The surface this binder covers on threonine dehydratase from Bacillaceae is a patch of β-strands and adjoining loops, where an exposed stretch of backbone runs among arginines, a glutamate, a methionine and a tyrosine. The binder is a nanobody (VHH). Every structure and binding outcome described here comes from prediction, and none has been measured.

Target sequence, which may be one domain of the enzyme: MEFSLSSFDGALPVEVTIDEENGRYMIRKSDRSGEYFNSPNELIQWVKAHFHEEDFCHPDEFRGMLDKLTDYELNGAYF

Starting binder: EVQLVESGGGVVQPGGSLRLSCAASGFTFSSYDMHWVRQAPGKGPEWVSSILGEDDFHFYADSVKGRFTISRDNSKNTLYLQMNSLRPEDTALYYCARTPLNKHGDPRDLEVYDYSSQGTLVTVSS

Modelled complex:
């Protein structure tokens, strides 16, 4: 699954990638910096700790992403 | 023919700096993700840093964040690693590597590289 969110502090969107098939969990930020993660859960915890809805042009898209990530985290344990 | 040739290794004191270069030829350099990898004596290879070919996104291992800077000059087909505040644990053979254009692999899984350079030795010792 992938998310692209426009932020106030750069021309580039923030890109969140959970690619289970290739084992690649990463975030590409608006300043051209990126983070690799060892698991979807590690990525999700990083998002919660470092991103805030007021950083994004469309806070409802950020909340929607958090809802889908939280659902993925909970349902990944059962399926 | 794809070639990656690195240079700039040597012996430095702790706290010192070095700049590594990796000259690329035989492919459209600007299109490819490029990486630095190191192998300390008696250890397995460790991913250090990556720069993506599209928008120059840059990634660092936690052990080097804030001290190392990856960059590329597409006009010279050259990848760089600026290493500052060097520590004895940075002692390793450093090499550059390329991943294929599909970009679906995590570069920390070193099997994703299709070409690697021979390496240049960096020794940090007092």

Residues are numbered sequentially along each chain, not by an antibody scheme. Each candidate is made from and compared with the baseline, the best design so far, and a change is carried forward only where stated.

## Candidate 1: Phe59Leu

The binder's Phe59 rests against target Met26, Gly34, Glu35 and Tyr36. With leucine in its place, predicted binding is far weaker. The model cannot place the binder reliably, which suggests that a branched aliphatic group is a poor substitute for a flat ring on this strand.

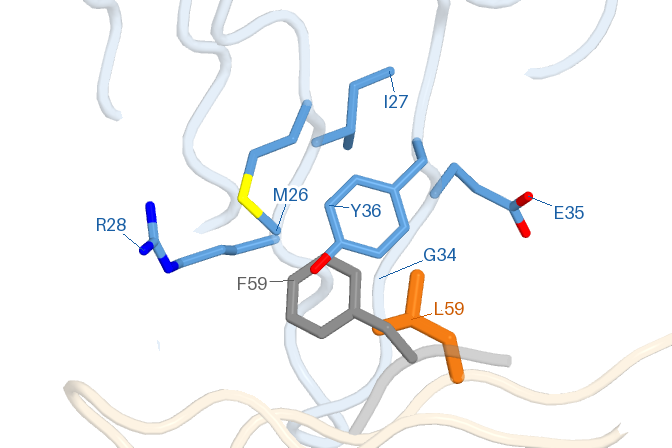
Phe59Leu near target Met26, Gly34 and Tyr36, with the old side chain in gray, the new one in orange and target residues in blue. In every panel, a dashed line is a polar contact in that particular model; some don't hold up in repeat predictions, and the text doesn't count them.

## Candidate 2: Pro107Thr

Threonine replaces binder Pro107, which leans on target Tyr36. The candidate scores below the baseline. Thr107 hydrogen-bonds to target Asn38, and binder His104 and Gly105 reach Tyr36, but binder Arg108 loses its hold on target Tyr36, Phe37 and Asn38. Proline probably shapes the loop that positions this arginine.

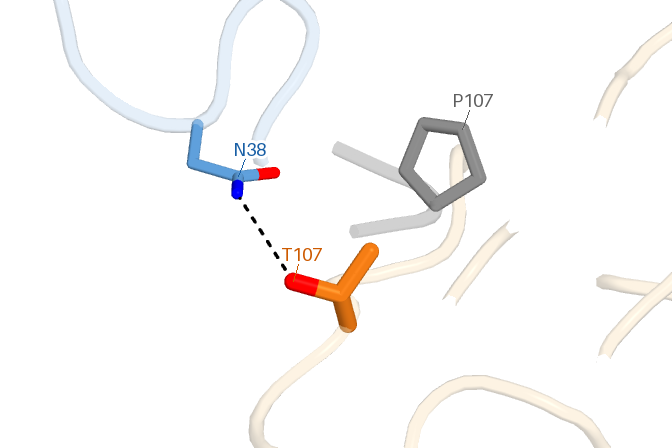
Pro107Thr beside target Asn38, with the old binder laid onto the new pose.

## Candidate 3: Phe59Thr

Binder Phe59, covering target Met26 and Gly34 through Tyr36, becomes a small, polar threonine. The change is predicted to be strongly deleterious. No dependable binding arrangement emerges, plausibly because threonine covers much less surface than the ring.

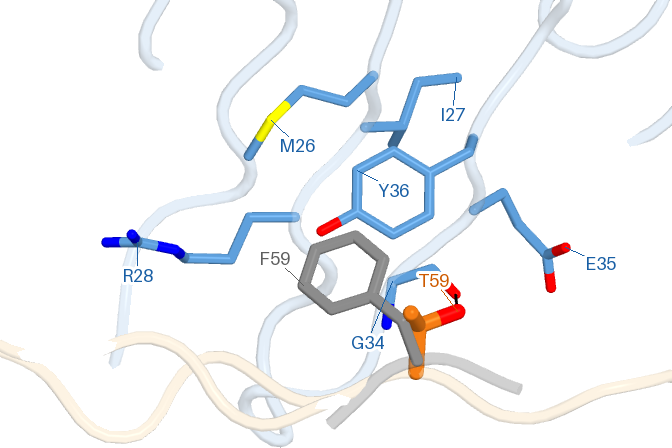
Phe59Thr with target Met26, Gly34, Glu35 and Tyr36.

## Candidate 4: Phe59Pro

Proline takes the place of binder Phe59, over target Met26 and Gly34 through Tyr36. The modelled interface deteriorates sharply, leaving the binder's position uncertain. Besides removing the aromatic ring, proline may distort the backbone where binder His58 pairs with the target strand.

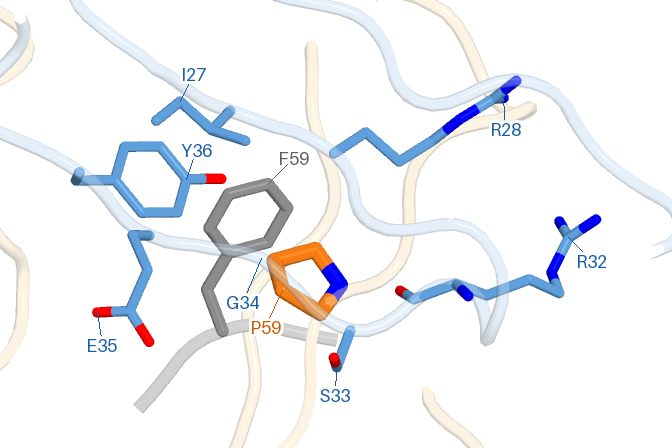
Phe59Pro along the target strand from Arg32 to Tyr36.

## Candidate 5: Phe57Asp

Binder Phe57 lies against target Arg28 and Arg32 and is changed to aspartate. Predicted binding is weaker. Asp57 forms salt bridges with both arginines, but binder His58 loses a hydrogen bond to the Arg32 backbone, and binder Asp62 approaches the like-charged target Glu35. Charge pairing apparently does not repay these costs and the loss of the ring.

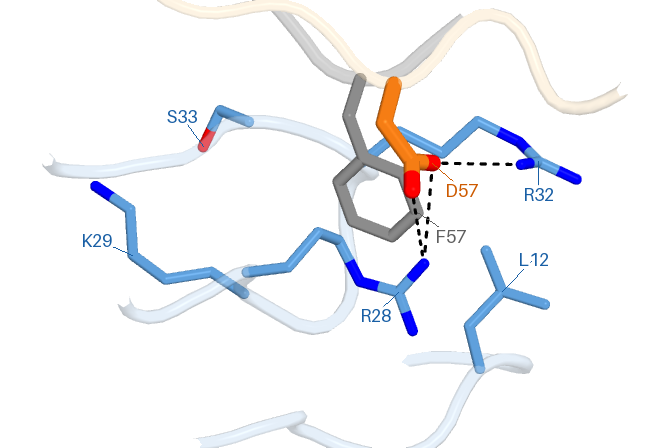
Phe57Asp near target Arg28 and Arg32.

## Candidate 6: Phe59Val

Valine puts a short hydrophobic group where binder Phe59 meets target Met26 and Gly34 through Tyr36. This candidate scores far below the baseline and yields no trustworthy pose. Hydrophobicity alone seems insufficient here.

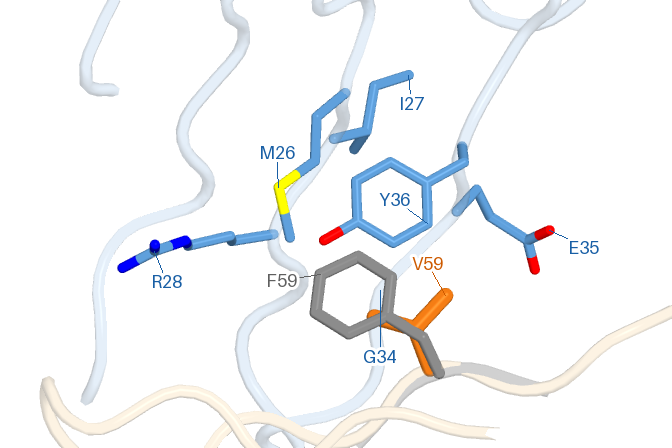
Phe59Val opposite target Met26, Gly34 and Tyr36.

## Candidate 7: Phe57Leu

The ring of binder Phe57, against target Arg28 and Arg32, gives way to leucine. The change is predicted to diminish binding greatly, and the complex cannot be modelled with confidence. Since aspartate also falls short, the arginines may prefer an aromatic face, which can offer cation–π interactions.

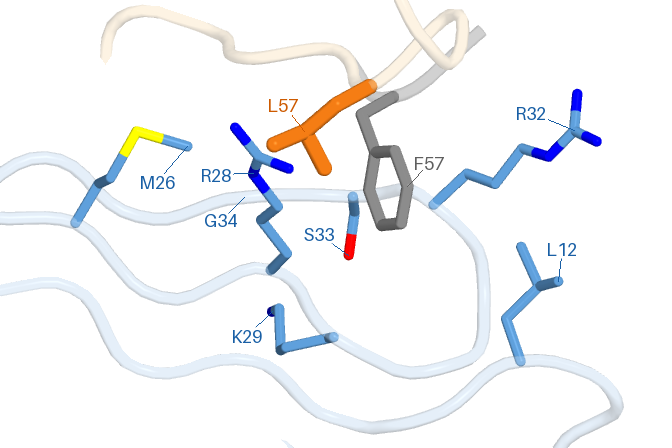
Phe57Leu with target Arg28, Arg32 and their neighbours.

## Candidate 8: Asp106Glu

Binder Asp106 only grazes target Gly23, Arg24, Tyr36 and Phe37, and glutamate extends it by one carbon. The modelled interface deteriorates. Glu106 stays peripheral and no longer brushes Phe37, a difference too small to explain the result.

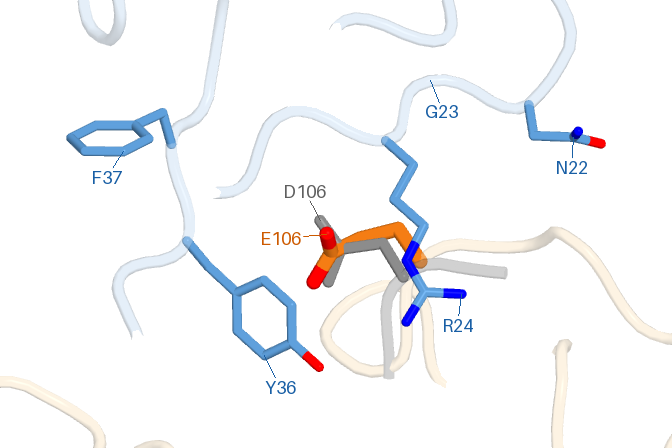
Asp106Glu near target Gly23, Arg24, Tyr36 and Phe37.

## Candidate 9: Lys103Tyr

Tyrosine replaces binder Lys103, which has only marginal contact with target Arg24. Predicted binding is stronger, and Lys103Tyr joins the baseline. Tyr103 is just as loosely engaged, so the contacts offer no explanation, though removing a positive charge near the arginine may help.

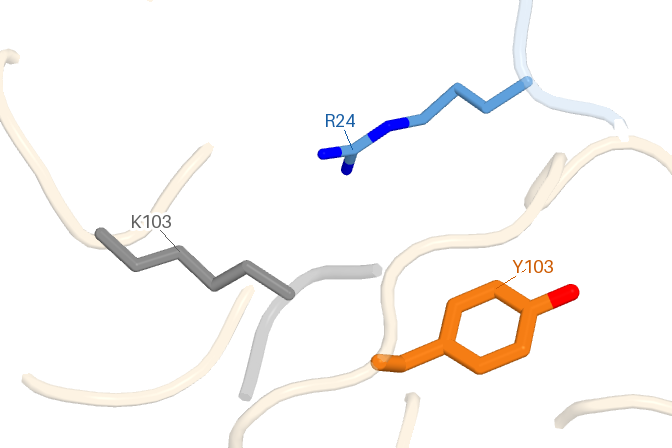
Lys103Tyr beside target Arg24.

## Candidate 10: His58Met

Binder His58 pairs its backbone with target Arg32 and Gly34, makes a further hydrogen bond to the Arg32 backbone, and sits against Arg32 and Ser33. Changing it to methionine is predicted to be neutral, so histidine stays. Met58 retains the backbone pairing and Arg32 packing but loses the other contacts, while binder Asp55 gains a salt bridge to target Arg28. The main chain probably does most of the work here.

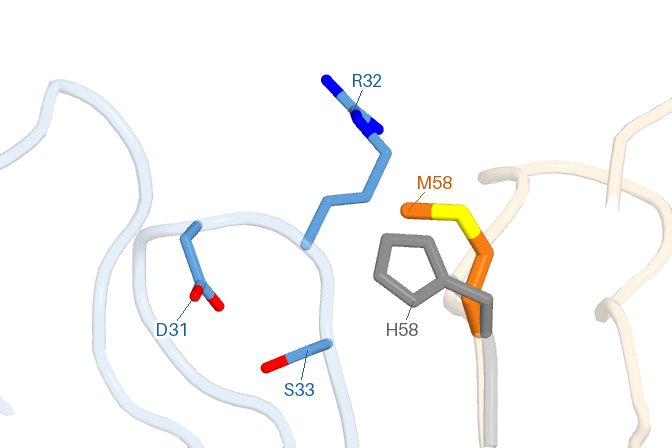
His58Met with target Asp31, Arg32 and Ser33.

## Candidate 11: Phe59Leu

With Tyr103 now in the binder, leucine replaces its Phe59 over target Met26 and Gly34 through Tyr36. The candidate scores far below the baseline. Leu59 reaches only Met26 and Gly34, binder Trp47 leaves Tyr36, and binder Arg108 loses its bond to the target Phe37 backbone. The ring appears to support neighbouring contacts as well as its own.

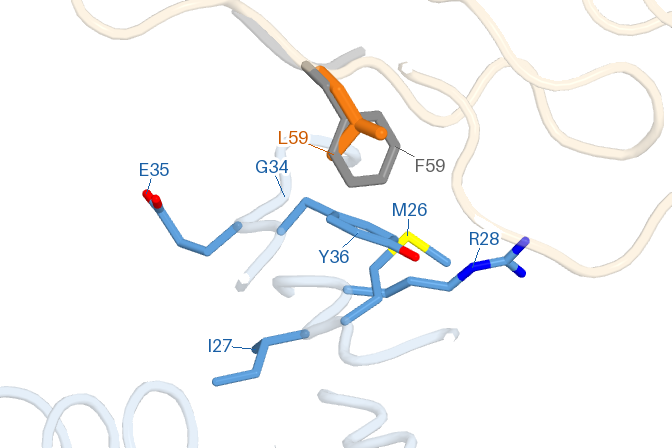
Phe59Leu near target Met26, Gly34, Glu35 and Tyr36.

## Candidate 12: Asp106Tyr

In this baseline, binder Asp106 skims target Asn22, Gly23, Arg24 and Phe37. A tyrosine here is predicted to be highly deleterious. Tyr106 settles against target Tyr36, Phe37 and Asn38, but hydrogen bonds disappear between binder His104 and target Arg24, and between binder Arg108 and Phe37. The bulky ring may gain its contacts by displacing the loop.

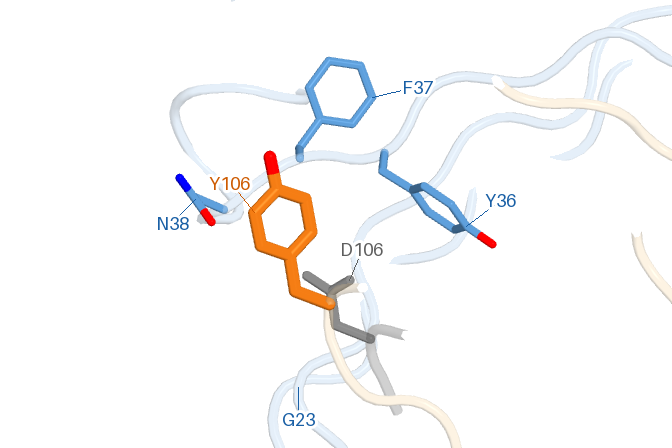
Asp106Tyr with target Tyr36, Phe37 and Asn38.

## Candidate 13: Gly105Glu

Binder Gly105, just within reach of target Asn22 and Arg24, becomes glutamate. Predicted binding is weaker. Glu105 rests on Asn22 without forming a salt bridge to Arg24, so the loop may give up glycine's conformational freedom for little return.

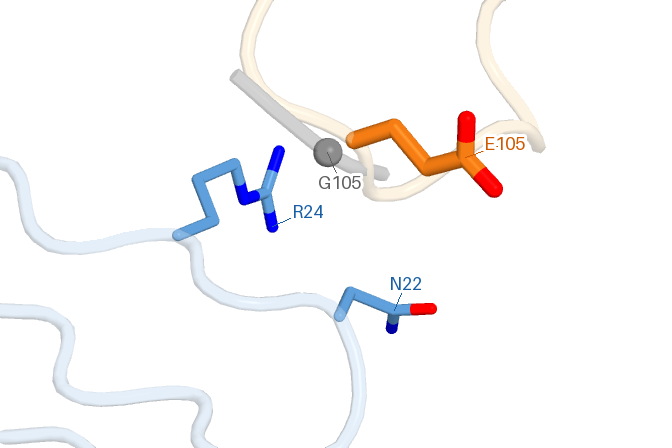
Gly105Glu near target Asn22 and Arg24.

## Candidate 14: Gly105Ser

Serine adds a small side chain where binder Gly105 brushes target Asn22 and Arg24. This candidate scores below the baseline. Ser105 keeps only a faint contact with Arg24. A penalty from so small a group points more toward backbone geometry than toward bulk.

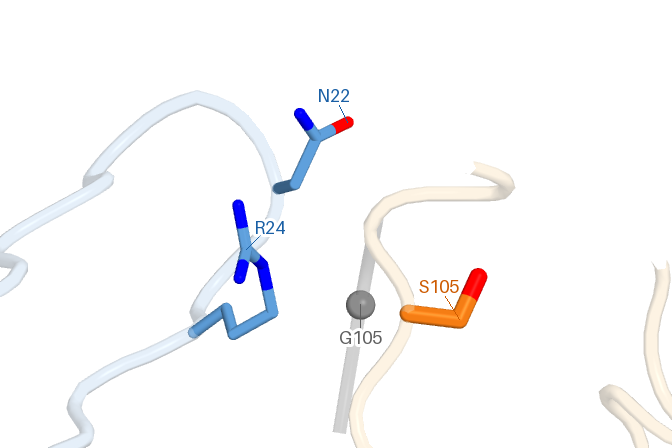
Gly105Ser beside target Asn22 and Arg24.

## Candidate 15: Gly105Asn

Asparagine, a common residue in turns, replaces binder Gly105 at the fringe of target Asn22 and Arg24. The change is predicted to diminish binding. Asn105 contacts Asn22 and binder His104 gains packing against Arg24, but these additions do not explain a loss. As with glutamate and serine, the loop may need a shape that glycine adopts more easily.

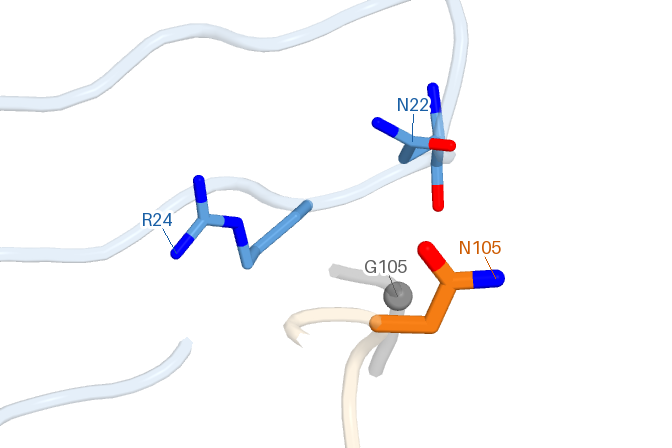
Gly105Asn with target Asn22 and Arg24.

## Candidate 16: His104Asn

Binder His104 lies against target Asn22 and hydrogen-bonds through its backbone to target Arg24. With asparagine there, the modelled interface improves, and His104Asn is carried forward alongside Lys103Tyr. Asn104 keeps the backbone bond and gives up the Asn22 packing. No new contact accounts for the gain, although the smaller residue may suit the turn better.

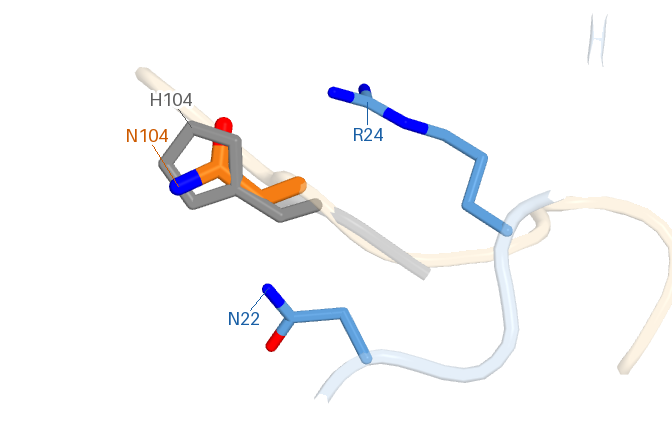
His104Asn near target Asn22 and Arg24.

## Candidate 17: Phe59Leu

In the binder carrying Lys103Tyr/His104Asn, Phe59 covers target Gly34, Glu35 and Tyr36 and is changed to leucine. Predicted binding is far weaker. Leu59 touches those residues and target Met26, and binder Leu52, Gly105 and Asp106 gain contacts. Yet binder Trp47 again loses Tyr36, and binder Arg108 its bond to target Phe37, suggesting that the ring seats the binder in a way leucine cannot.

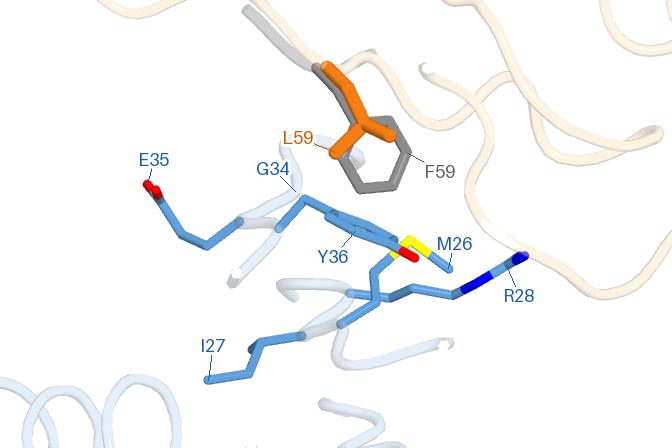
Phe59Leu opposite target Met26 and Gly34 through Tyr36.

## Candidate 18: His58Met

On the same baseline, methionine replaces binder His58, which bonds to the backbone of target Arg32 and Gly34 and touches Ser33. The candidate scores about level with the baseline and is not kept. Backbone pairing and Arg32 packing survive, the extra hydrogen bond and Ser33 contact go, and binder Phe59 picks up target Met26. This again suggests that the backbone matters most.

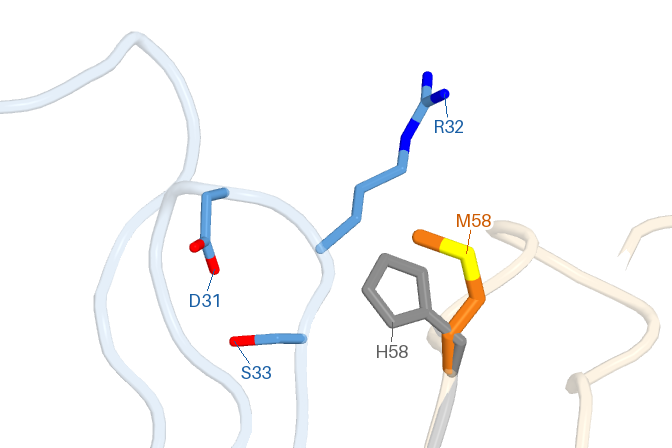
His58Met beside target Asp31, Arg32 and Ser33.

## Candidate 19: Asp55Glu

Binder Asp55, whose backbone hydrogen-bonds to target Arg32, is lengthened to glutamate. The change is predicted to boost binding and is kept. Glu55 preserves that bond, adds a salt bridge to Arg32 and reaches target Leu12, while binder Phe59 gains packing against target Met26 and Arg28. The extra carbon probably brings the charge within range of Arg32 without disturbing the backbone.

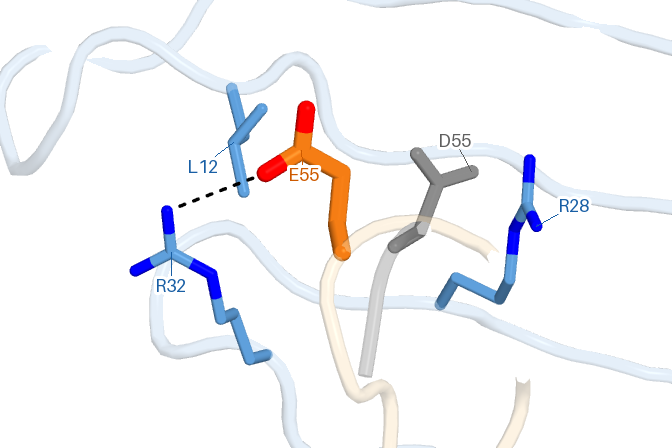
Asp55Glu with target Leu12, Arg28 and Arg32.

## The best design and what the predictions favor

The best design carries Asp55Glu/Lys103Tyr/His104Asn. It scores far above the start, and its interface is modelled with confidence.

Final binder: EVQLVESGGGVVQPGGSLRLSCAASGFTFSSYDMHWVRQAPGKGPEWVSSILGEEDFHFYADSVKGRFTISRDNSKNTLYLQMNSLRPEDTALYYCARTPLNYNGDPRDLEVYDYSSQGTLVTVSS

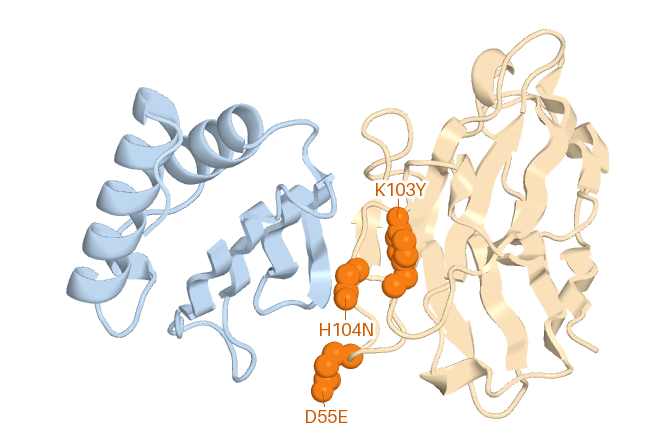
The whole final complex, with the target in pale blue, the binder in pale orange and the side chains that differ from the start as orange spheres.

The predictions favor a binder that pairs its backbone at position 58 with target Arg32 and Gly34, using either histidine or methionine, flanked by aromatic rings. Binder Phe57 lies against target Arg28 and Arg32, and binder Phe59 covers the strand around Gly34. Complementary charges surround this core: binder Glu54 meets target Arg28, binder Glu55 meets target Arg32, and binder Lys65 meets target Glu35.

Binder Trp47, Pro107 and Arg108 gather around target Tyr36, with the arginine also bonding to target Phe37 and Asn38. In the binder loop leading to Pro107, the predictions favor tyrosine at 103, asparagine at 104, glycine at 105 and aspartate at 106. They disfavor non-aromatic residues at 57 and 59, side chains at 105, larger residues at 106 and threonine at 107, even when such changes add contacts of their own.